# Reading a nanobody interface on a RelE/StbE toxin

The surface this nanobody covers is made mostly of loops, with short stretches of helix and strand, and mixes aromatic side chains with polar and charged ones. It belongs to a bacterial mRNA interferase toxin of the RelE/StbE family, part of a type II toxin-antitoxin system.

Target sequence: MEIIWGSSFKKAYKKITKADPQLKNKIIKCLGLFANDPFHSSLNTHKLSGKLKDLWAFSVDNDCRVVFNFLDDGNVIMVDIGKHDEVY

Starting nanobody (VHH): QVQLVESGGGSVQAGGSLRLSCAASGSIGSFEAMGWYRQAPGKQRELVAAILSNGIPFYADFVKGRFTISRDNAKNTVYLQMNSLKPEDTAVYYCKAIRSDPKNPGGYYTYWGQGTQVTVSS

Predicted starting complex, target first:
């Protein structure tokens, strides 16, 4: 499984890790877990509802989530990252 | 309320085949994903294969085309066809399902089965 970084995710990642440098290590650790098992229990992977109903999310910590989608080839694309209230 | 019951485990010689089944008490179409995990003694539980509600499968790298995950909505069952089994495949195999919590947007439920033993002898 390859993790593709979308352009919006790259921008959001730079912004959030500049504002909170301690989060960078947590994100990298979670991406490692995700690459081995996107449904690892610590990630709380789930499908989104409402405006984002075709997308998925996993948690970096209690406040930070990554928005992503599964591709038809079994790879994933990261779409956005932010604090819980910012990404829905 | 949701129950997952695995079956189809057993003992086989290396090179053999087994088919695991995971029967759910509710419609499997209501789960966003279902899958198989395994745990050998002294090791952490690891993903083997998963299948999304839209039918997209995922496989761990060690599977290398030997296993196939599938689902049968009419029977509320997810299958793992295991071919070309190796001694290192010896483990307890667990079924897992994930469902969104309809009362809490962003919430989720995880369900596990009790496990079924697979033993592959050389």
């Amino acid at each position: 499984m390859e993790i593709i970084w979308g352009s919006s995710f790259k921008k959001a990642y730079k912004k959030i890790t500049k504002a909170d440098p301690q989060l960078k290590n947590k994100i990298i650790k979670c991406l490692g877990l995700f690459a081995n098992d996107p449904f690892h229990s610590s990630l709380n992977t789930h499908k989104l509802s409402g405006k984002l109903k075709d997308l998925w999310a996993f948690s970096v910590d209690n406040d930070c989530r990554v928005v992503f989608n599964f591709l038809d080839d079994g790879n994933v694309i990261m779409v956005d990252i932010g604090k819980h209230d910012e990404v829905y | 309320q949701v129950q997952l019951v695995e079956s189809g485990g057993g003992s086989v010689q290396a090179g053999g085949s087994l088919r695991l089944s995971c029967a759910a008490s509710g419609s499997i179409g209501s789960f966003e994903a279902m899958g198989w995990y395994r745990q050998a003694p002294g090791k952490q539980r690891e993903l083997v294969a998963a299948i999304l509600s839209n039918g997209i499968p995922f496989y761990a790298d060690f599977v290398k085309g030997r296993f196939t995950i599938s689902r049968d909505n009419a029977k509320n069952t997810v299958y793992l066809q295991m071919n070309s089994l190796k001694p290192e495949d010896t483990a307890v195999y667990y079924c897992k399902a994930i469902r969104s919590d309809p009362k809490n947007p962003g919430g989720y439920y995880t369900y596990w089965g009790q496990g079924t033993q697979v033993t592959v002898s050389s």

Residues are numbered sequentially along each chain, without an antibody numbering scheme. Every structure and every effect on binding described here is computed, and none is measured. Each trial mutates the binder and compares the result with the incumbent, the best design so far, which at first is the starting nanobody.

## 1. F58Y

This mutation adds a hydroxyl to F58 in the binder's CDR2. The model cannot place the starting design on the target with confidence, so F58 has no known partners.

The variant ranks lower, and the starting design stays. Its position on the target is also uncertain, leaving no contacts to explain the difference.

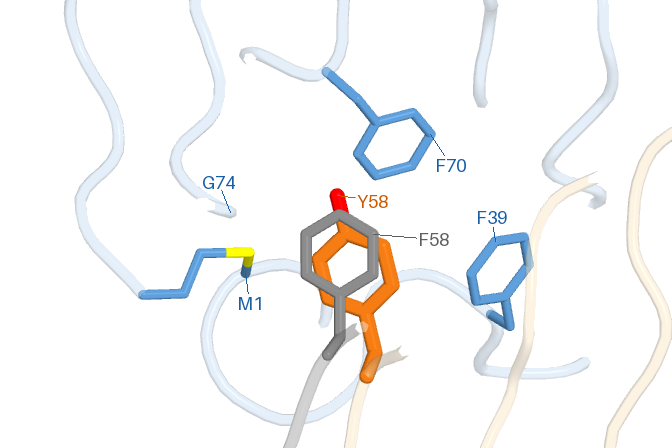
F58Y near target M1, F39, F70 and G74, with the old side chain gray, the new one orange and target residues blue. Dashes in these pictures mark polar contacts in a single prediction; the text follows the consensus of the predictions, so the two can differ.

## 2. Y108V

In CDR3, a large aromatic residue becomes a small, branched one. Y108 likewise has no contacts that can be trusted.

Predicted binding is improved, and Y108V enters the incumbent. The model now settles on a binding arrangement, with V108 resting against target N44 and H46. A compact side chain may fit beside this loop more easily than a tyrosine ring.

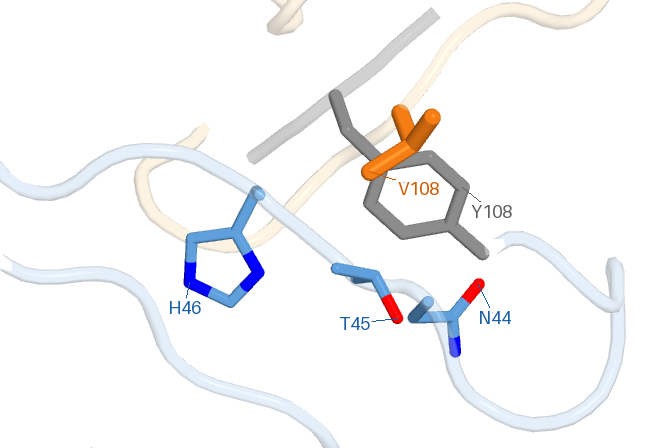
Y108V beside target N44, T45 and H46.

## 3. K96T and I98L

Both CDR3 residues meet target F39: K96 hydrogen-bonds to its backbone, and I98 packs against it.

Predicted binding is essentially unchanged, so the incumbent stays. T96 has no lasting contact, and L98 only grazes target F39 and T45. Elsewhere, binder I56 comes to rest on target D72, which may offset some of the loss.

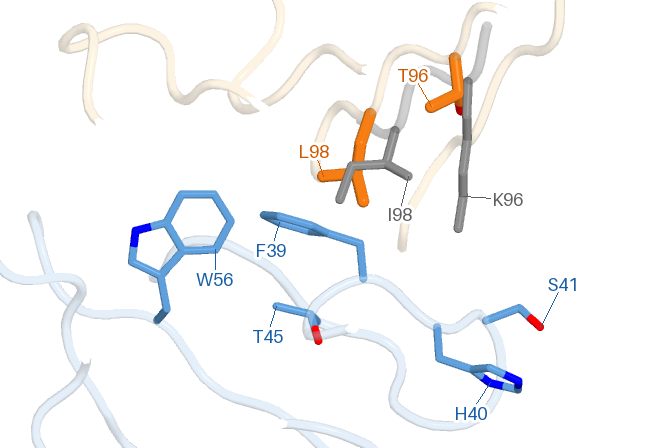
K96T and I98L around target F39, H40, S41, T45 and W56.

## 4. E32R and F58L

In CDR1, binder E32 lies against target K47 and W56. Binder F58 covers target M1, P38 and G74.

The variant is far less likely to bind, by the model, and is discarded. It can no longer be placed reliably. An arginine beside K47 could be repelled, and leucine may fill the phenylalanine's space poorly, but the trial cannot separate these possibilities.

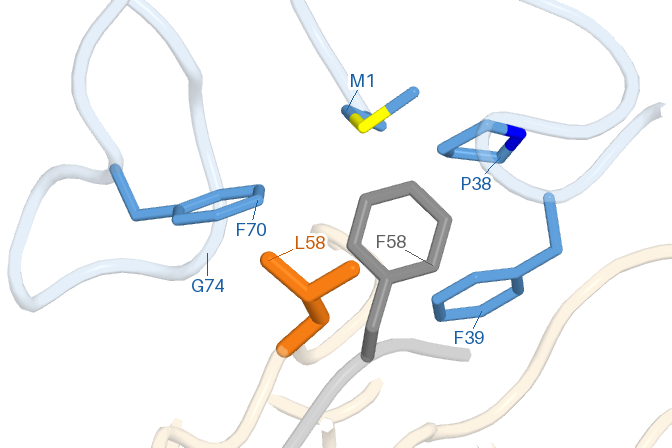
F58L among target M1, P38, F39, F70 and G74.

## 5. S53D and G107Y

Binder S53, in CDR2, only brushes target K47. G107, in CDR3, makes no consistent contact.

The modelled interaction gets stronger, and both mutations are carried forward. D53 forms a salt bridge with K47, while Y107 still has no regular partner. Pairing opposite charges is the visible explanation, although the tyrosine could contribute by changing the shape of its loop.

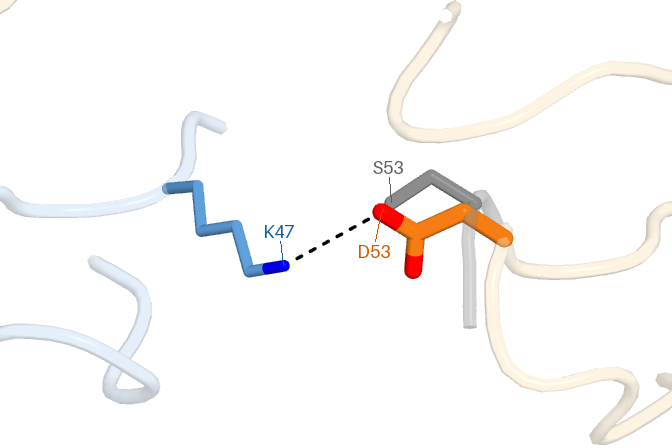
S53D next to target K47.

## 6. I98D and S100Q

In CDR3, I98 packs against target F39, and S100 lightly touches target H46 and K47.

This pair ranks far lower and is dropped. No dependable complex emerges. Burying a carboxylate against a phenyl ring is usually costly, and glutamine needs more room than serine, so either mutation could be responsible.

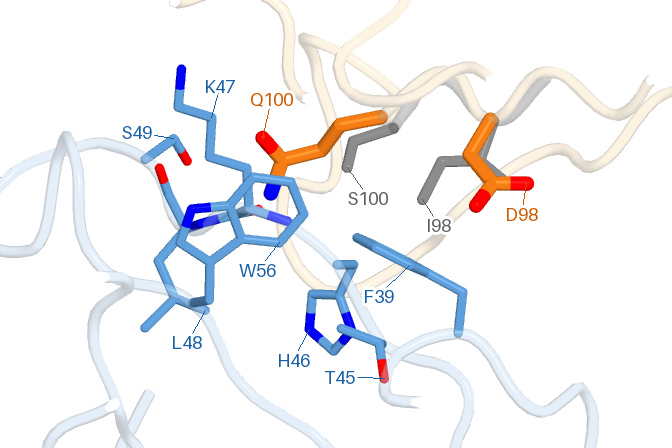
I98D and S100Q, laid onto the earlier design's pose, near target F39, H46, K47 and W56.

## 7. L52T

Binder L52, in CDR2, sits against the aromatic target residues F39, W56 and F70.

With threonine here, the design is more likely to bind, by the model, and becomes the incumbent. T52 keeps W56 and F70 but lets go of F39. Binder E32 gains a hydrogen bond to the backbone of target K47, and binder I56 now packs on F70. The shorter side chain may let its neighbours settle closer.

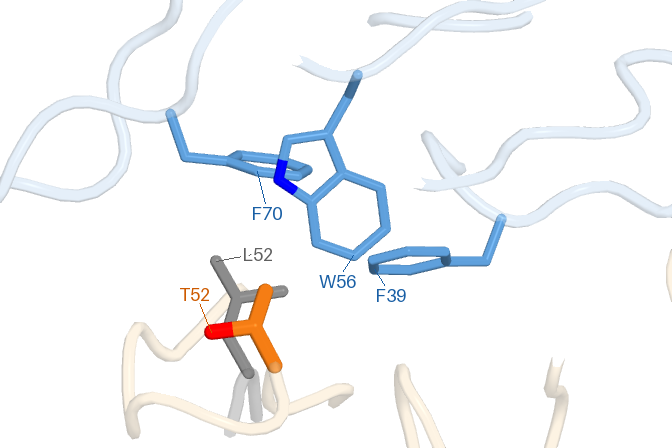
L52T facing target F39, W56 and F70.

## 8. T52I and I56V

Binder T52 contacts target W56 and F70, and its CDR2 neighbour I56 also leans on F70.

The variant ranks about level with the incumbent, which is retained. I52 reaches F39 as well as W56 and F70, whereas V56 leaves F70 and merely skims target L71, D72 and G74. Packing gained at one position may balance packing lost at the other.

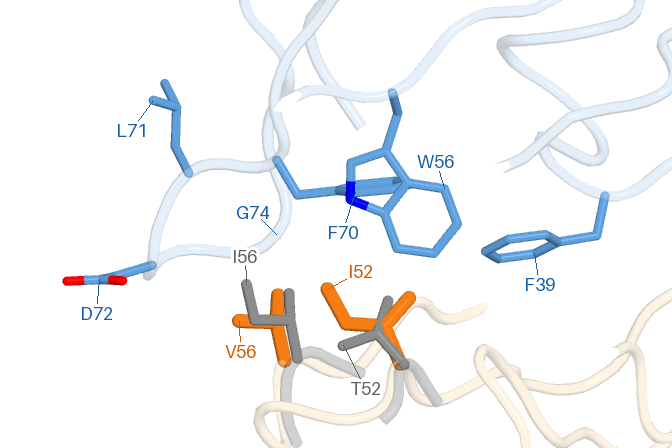
T52I and I56V with target F39, W56, F70, L71, D72 and G74.

## 9. P57V and F58Y

In CDR2, P57 has only a faint contact with target G74, while F58 rests on target M1 and P38.

Predicted binding is reduced, and neither mutation is kept. V57 is as marginal as the proline was. Y58 preserves the packing and adds a hydrogen bond to the backbone of target A35, so the contacts do not explain the decline. Tyrosine here also ranked lower in trial 1.

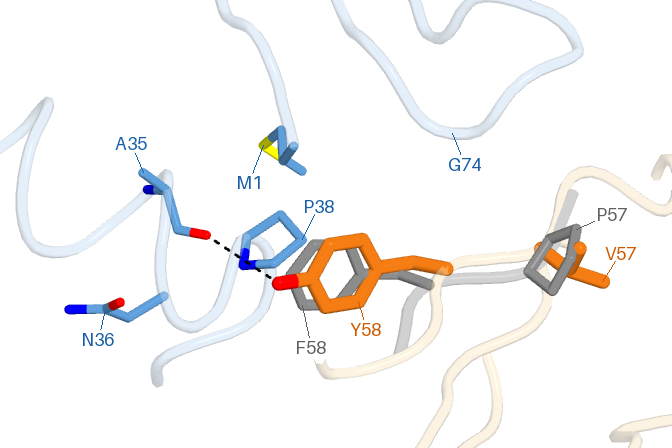
P57V and F58Y near target M1, A35, N36, P38 and G74.

## 10. T52F and G106Q

Binder T52 lies against target W56 and F70. G106, in CDR3, just reaches target N44 and H46.

The modelled interaction gets much weaker, so the incumbent holds. F52 packs against F39, W56 and F70, and Q106 hydrogen-bonds to target H84, but binder E32 loses its bond to the target K47 backbone. The bulky ring may push CDR1 out of place, though the glutamine cannot be ruled out.

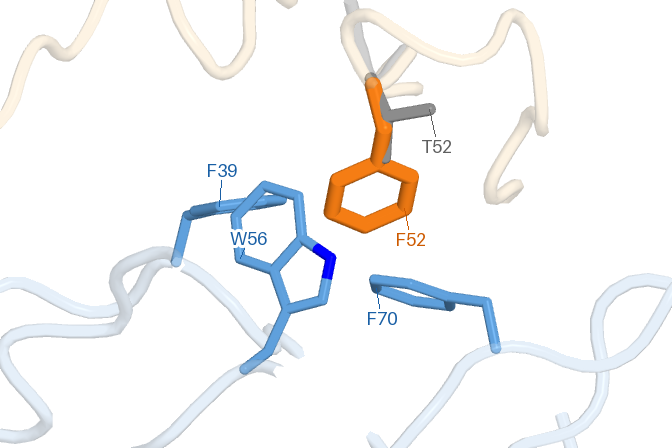
T52F among target F39, W56 and F70.

## 11. E32L and V108T

Binder E32 hydrogen-bonds to the backbone of target K47 and packs against K47 and W56. Binder V108 rests on target N44 and H46.

The pair ranks lower and is set aside. L32 touches H46 and K47, but its hydrocarbon side chain cannot hydrogen-bond. T108 trades valine's packing for side-chain and backbone hydrogen bonds with N44. These may repay too little, since polar groups must give up water to pair.

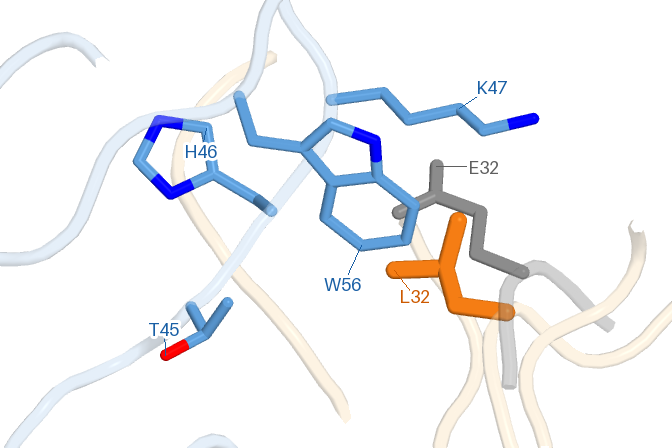
E32L beside target T45, H46, K47 and W56.

## 12. S100A

This mutation removes the hydroxyl from binder S100, which makes only slight contact with target H46.

Predicted binding is sharply reduced, and serine stays. The model loses confidence in where the nanobody sits. So faint a contact does not explain this; the hydroxyl may instead help organize CDR3. That would also fit trial 6, where glutamine replaced it.

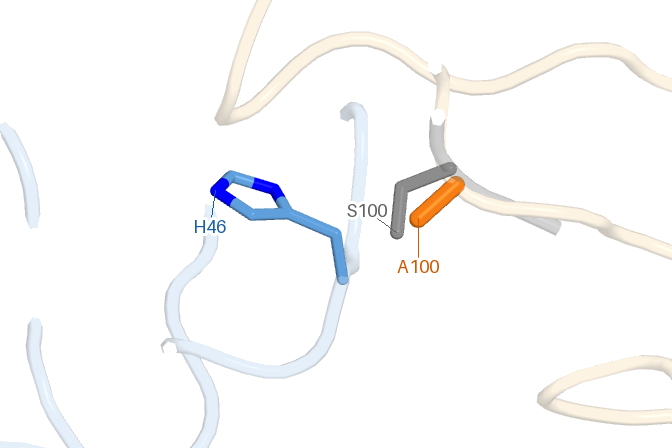
S100A, laid onto the earlier design's pose, near target H46.

## 13. E32Q and T110E

Binder E32 still packs against target K47 and W56 and bonds to the K47 backbone. T110, in CDR3, has no persistent partner.

The variant ranks higher and takes over as the incumbent. Q32 preserves the glutamate's contacts, while E110 packs against target S41 and hydrogen-bonds to it. Binder P105 also gains a backbone hydrogen bond to target H46. Glutamate's longer reach may help at 110, and a neutral amide may suit a backbone partner at 32, but their shares are unresolved.

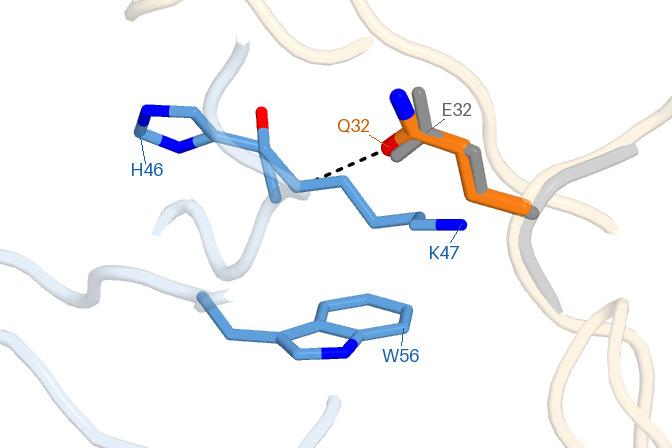
E32Q with target H46, K47 and W56.

## 14. T52H

An imidazole ring replaces the small side chain of binder T52, which contacts target W56 and F70.

The design becomes much less likely to bind, by the model, and threonine is retained. H52 touches the same residues, but other contacts disappear: binder Q32 with the target K47 backbone, binder I56 with F70, and binder P105 with H46. As with phenylalanine, a ring here seems to wedge the surrounding interface apart.

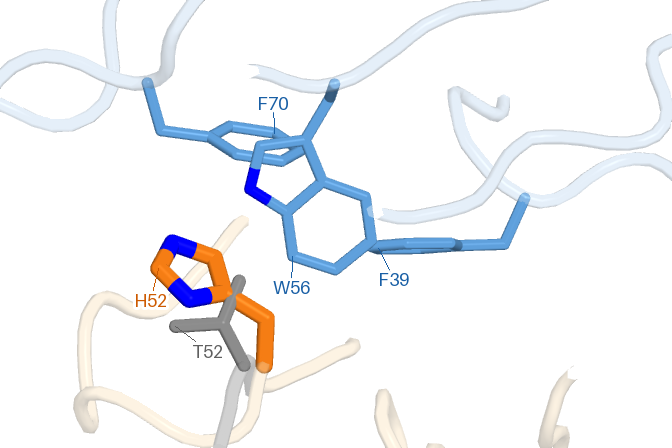
T52H facing target F39, W56 and F70.

## 15. A33Q and F58P

Binder A33, in CDR1, sets its methyl group against target F39. Binder F58 packs on target M1 and P38.

Predicted binding is greatly reduced, and the incumbent stands. The variant has no reliable placement. Glutamine may be too large for the space beside F39, and proline may distort the backbone at 58; neither is tested alone.

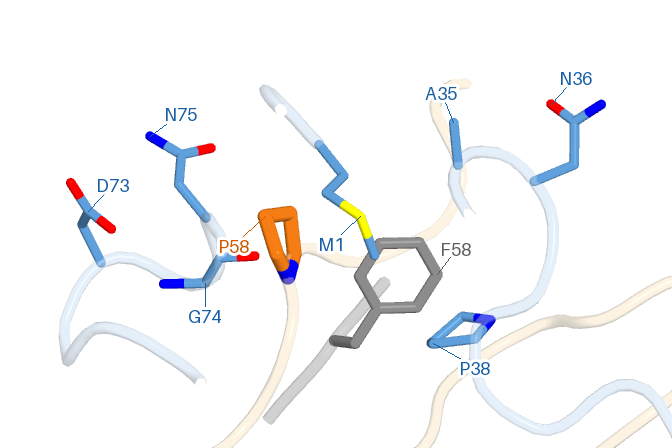
F58P, laid onto the earlier design's pose, near target M1, A35, P38 and G74.

## 16. D53Q and E110T

Binder D53 packs against target K47 and forms a salt bridge with it. Binder E110 contacts and hydrogen-bonds to target S41.

The modelled interaction gets weaker, so both acidic residues remain. Q53 only grazes K47, and T110 has no stable contact. The result supports the value of these polar interactions together, without showing which matters more.

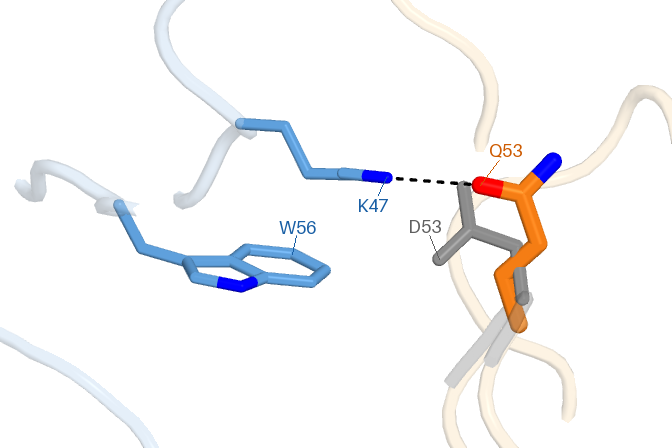
D53Q beside target K47 and W56.

## 17. G106P

Flexible binder G106, which brushes target N44, H46 and Y88, becomes a rigid proline.

Predicted binding is about the same, and the incumbent is unchanged. P106 keeps only a light touch on N44, and binder P105 loses its backbone hydrogen bond to H46. Apparently neither that bond nor glycine's flexibility is essential.

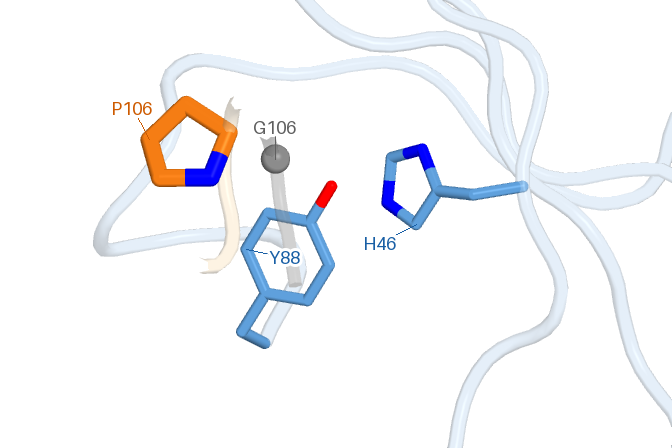
G106P near target H46 and Y88.

## 18. F58V and G106D

Binder F58 rests on target M1 and P38, while binder G106 lightly contacts target N44, H46 and Y88.

Predicted binding is improved, and both mutations join the incumbent. V58 keeps P38 and exchanges M1 for target F70. D106 forms a salt bridge with target R65 and hydrogen bonds with H46, H84 and Y88, although binder P105 loses its bond to H46. A carboxylate suits this cluster of donors and positive charge, making it a plausible source of the gain, but valine may contribute too.

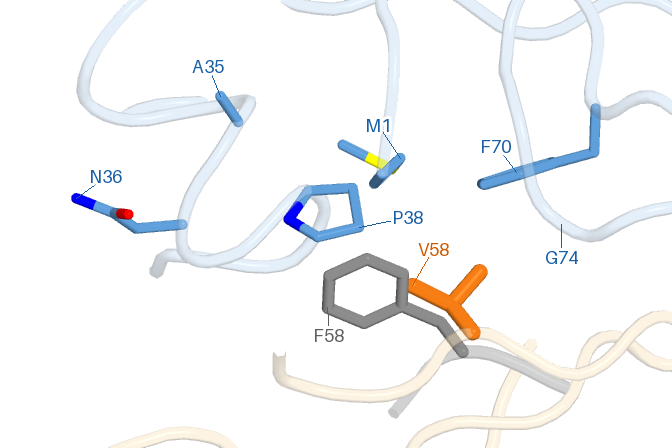
F58V among target M1, A35, N36, P38, F70 and G74.

## The resulting design

The best design overall comes from trial 18 and carries E32Q, L52T, S53D, F58V, G106D, G107Y, V108 in place of Y108, and T110E. It ranks far higher than the starting nanobody, and its interface is predicted with confidence.

Final sequence: QVQLVESGGGSVQAGGSLRLSCAASGSIGSFQAMGWYRQAPGKQRELVAAITDNGIPVYADFVKGRFTISRDNAKNTVYLQMNSLKPEDTAVYYCKAIRSDPKNPDYVYEYWGQGTQVTVSS

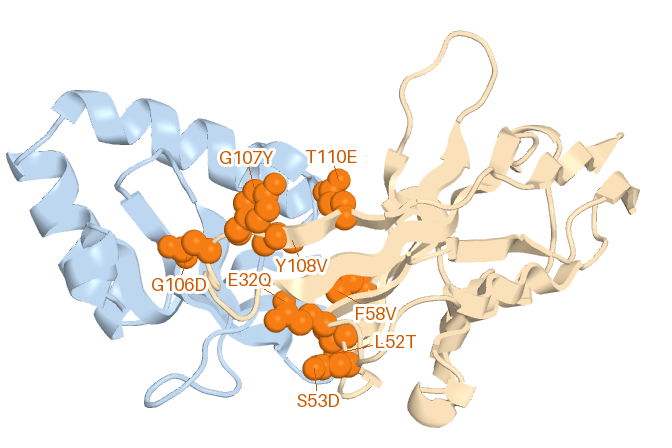
The final complex, with the target pale blue, the binder pale orange and side chains that differ from the start as orange spheres.

## What this target wants from a binder

The predictions favor modest, mostly nonpolar side chains against the target's P38, F39, W56 and F70. Binder A33, A50 and I98 pack on F39, while K96 bonds to its backbone. T52, I56 and V58 share F70, with T52 also meeting W56 and V58 meeting P38. Nearby, framework residues Y37 and L47 cover target D37, with Y37 adding a hydrogen bond; these positions were not varied.

Around that core, the predictions favor matched polar groups: binder Q32 for the backbone of target K47, D53 for its charge, E110 for target S41, and D106 for target H46, R65, H84 and Y88. These arrived in paired mutations, so their individual worth is uncertain. The clearest single-residue preferences are compact valine at 108, threonine at 52 and serine at 100.

The model disfavors rings at binder position 52, tyrosine at 58 and replacement of S100. With less certainty, it also argues against arginine or leucine at 32, leucine or proline at 58, and glutamine at 33 or aspartate at 98 facing target F39. A new contact is favored only when the rest of the interface can accommodate it.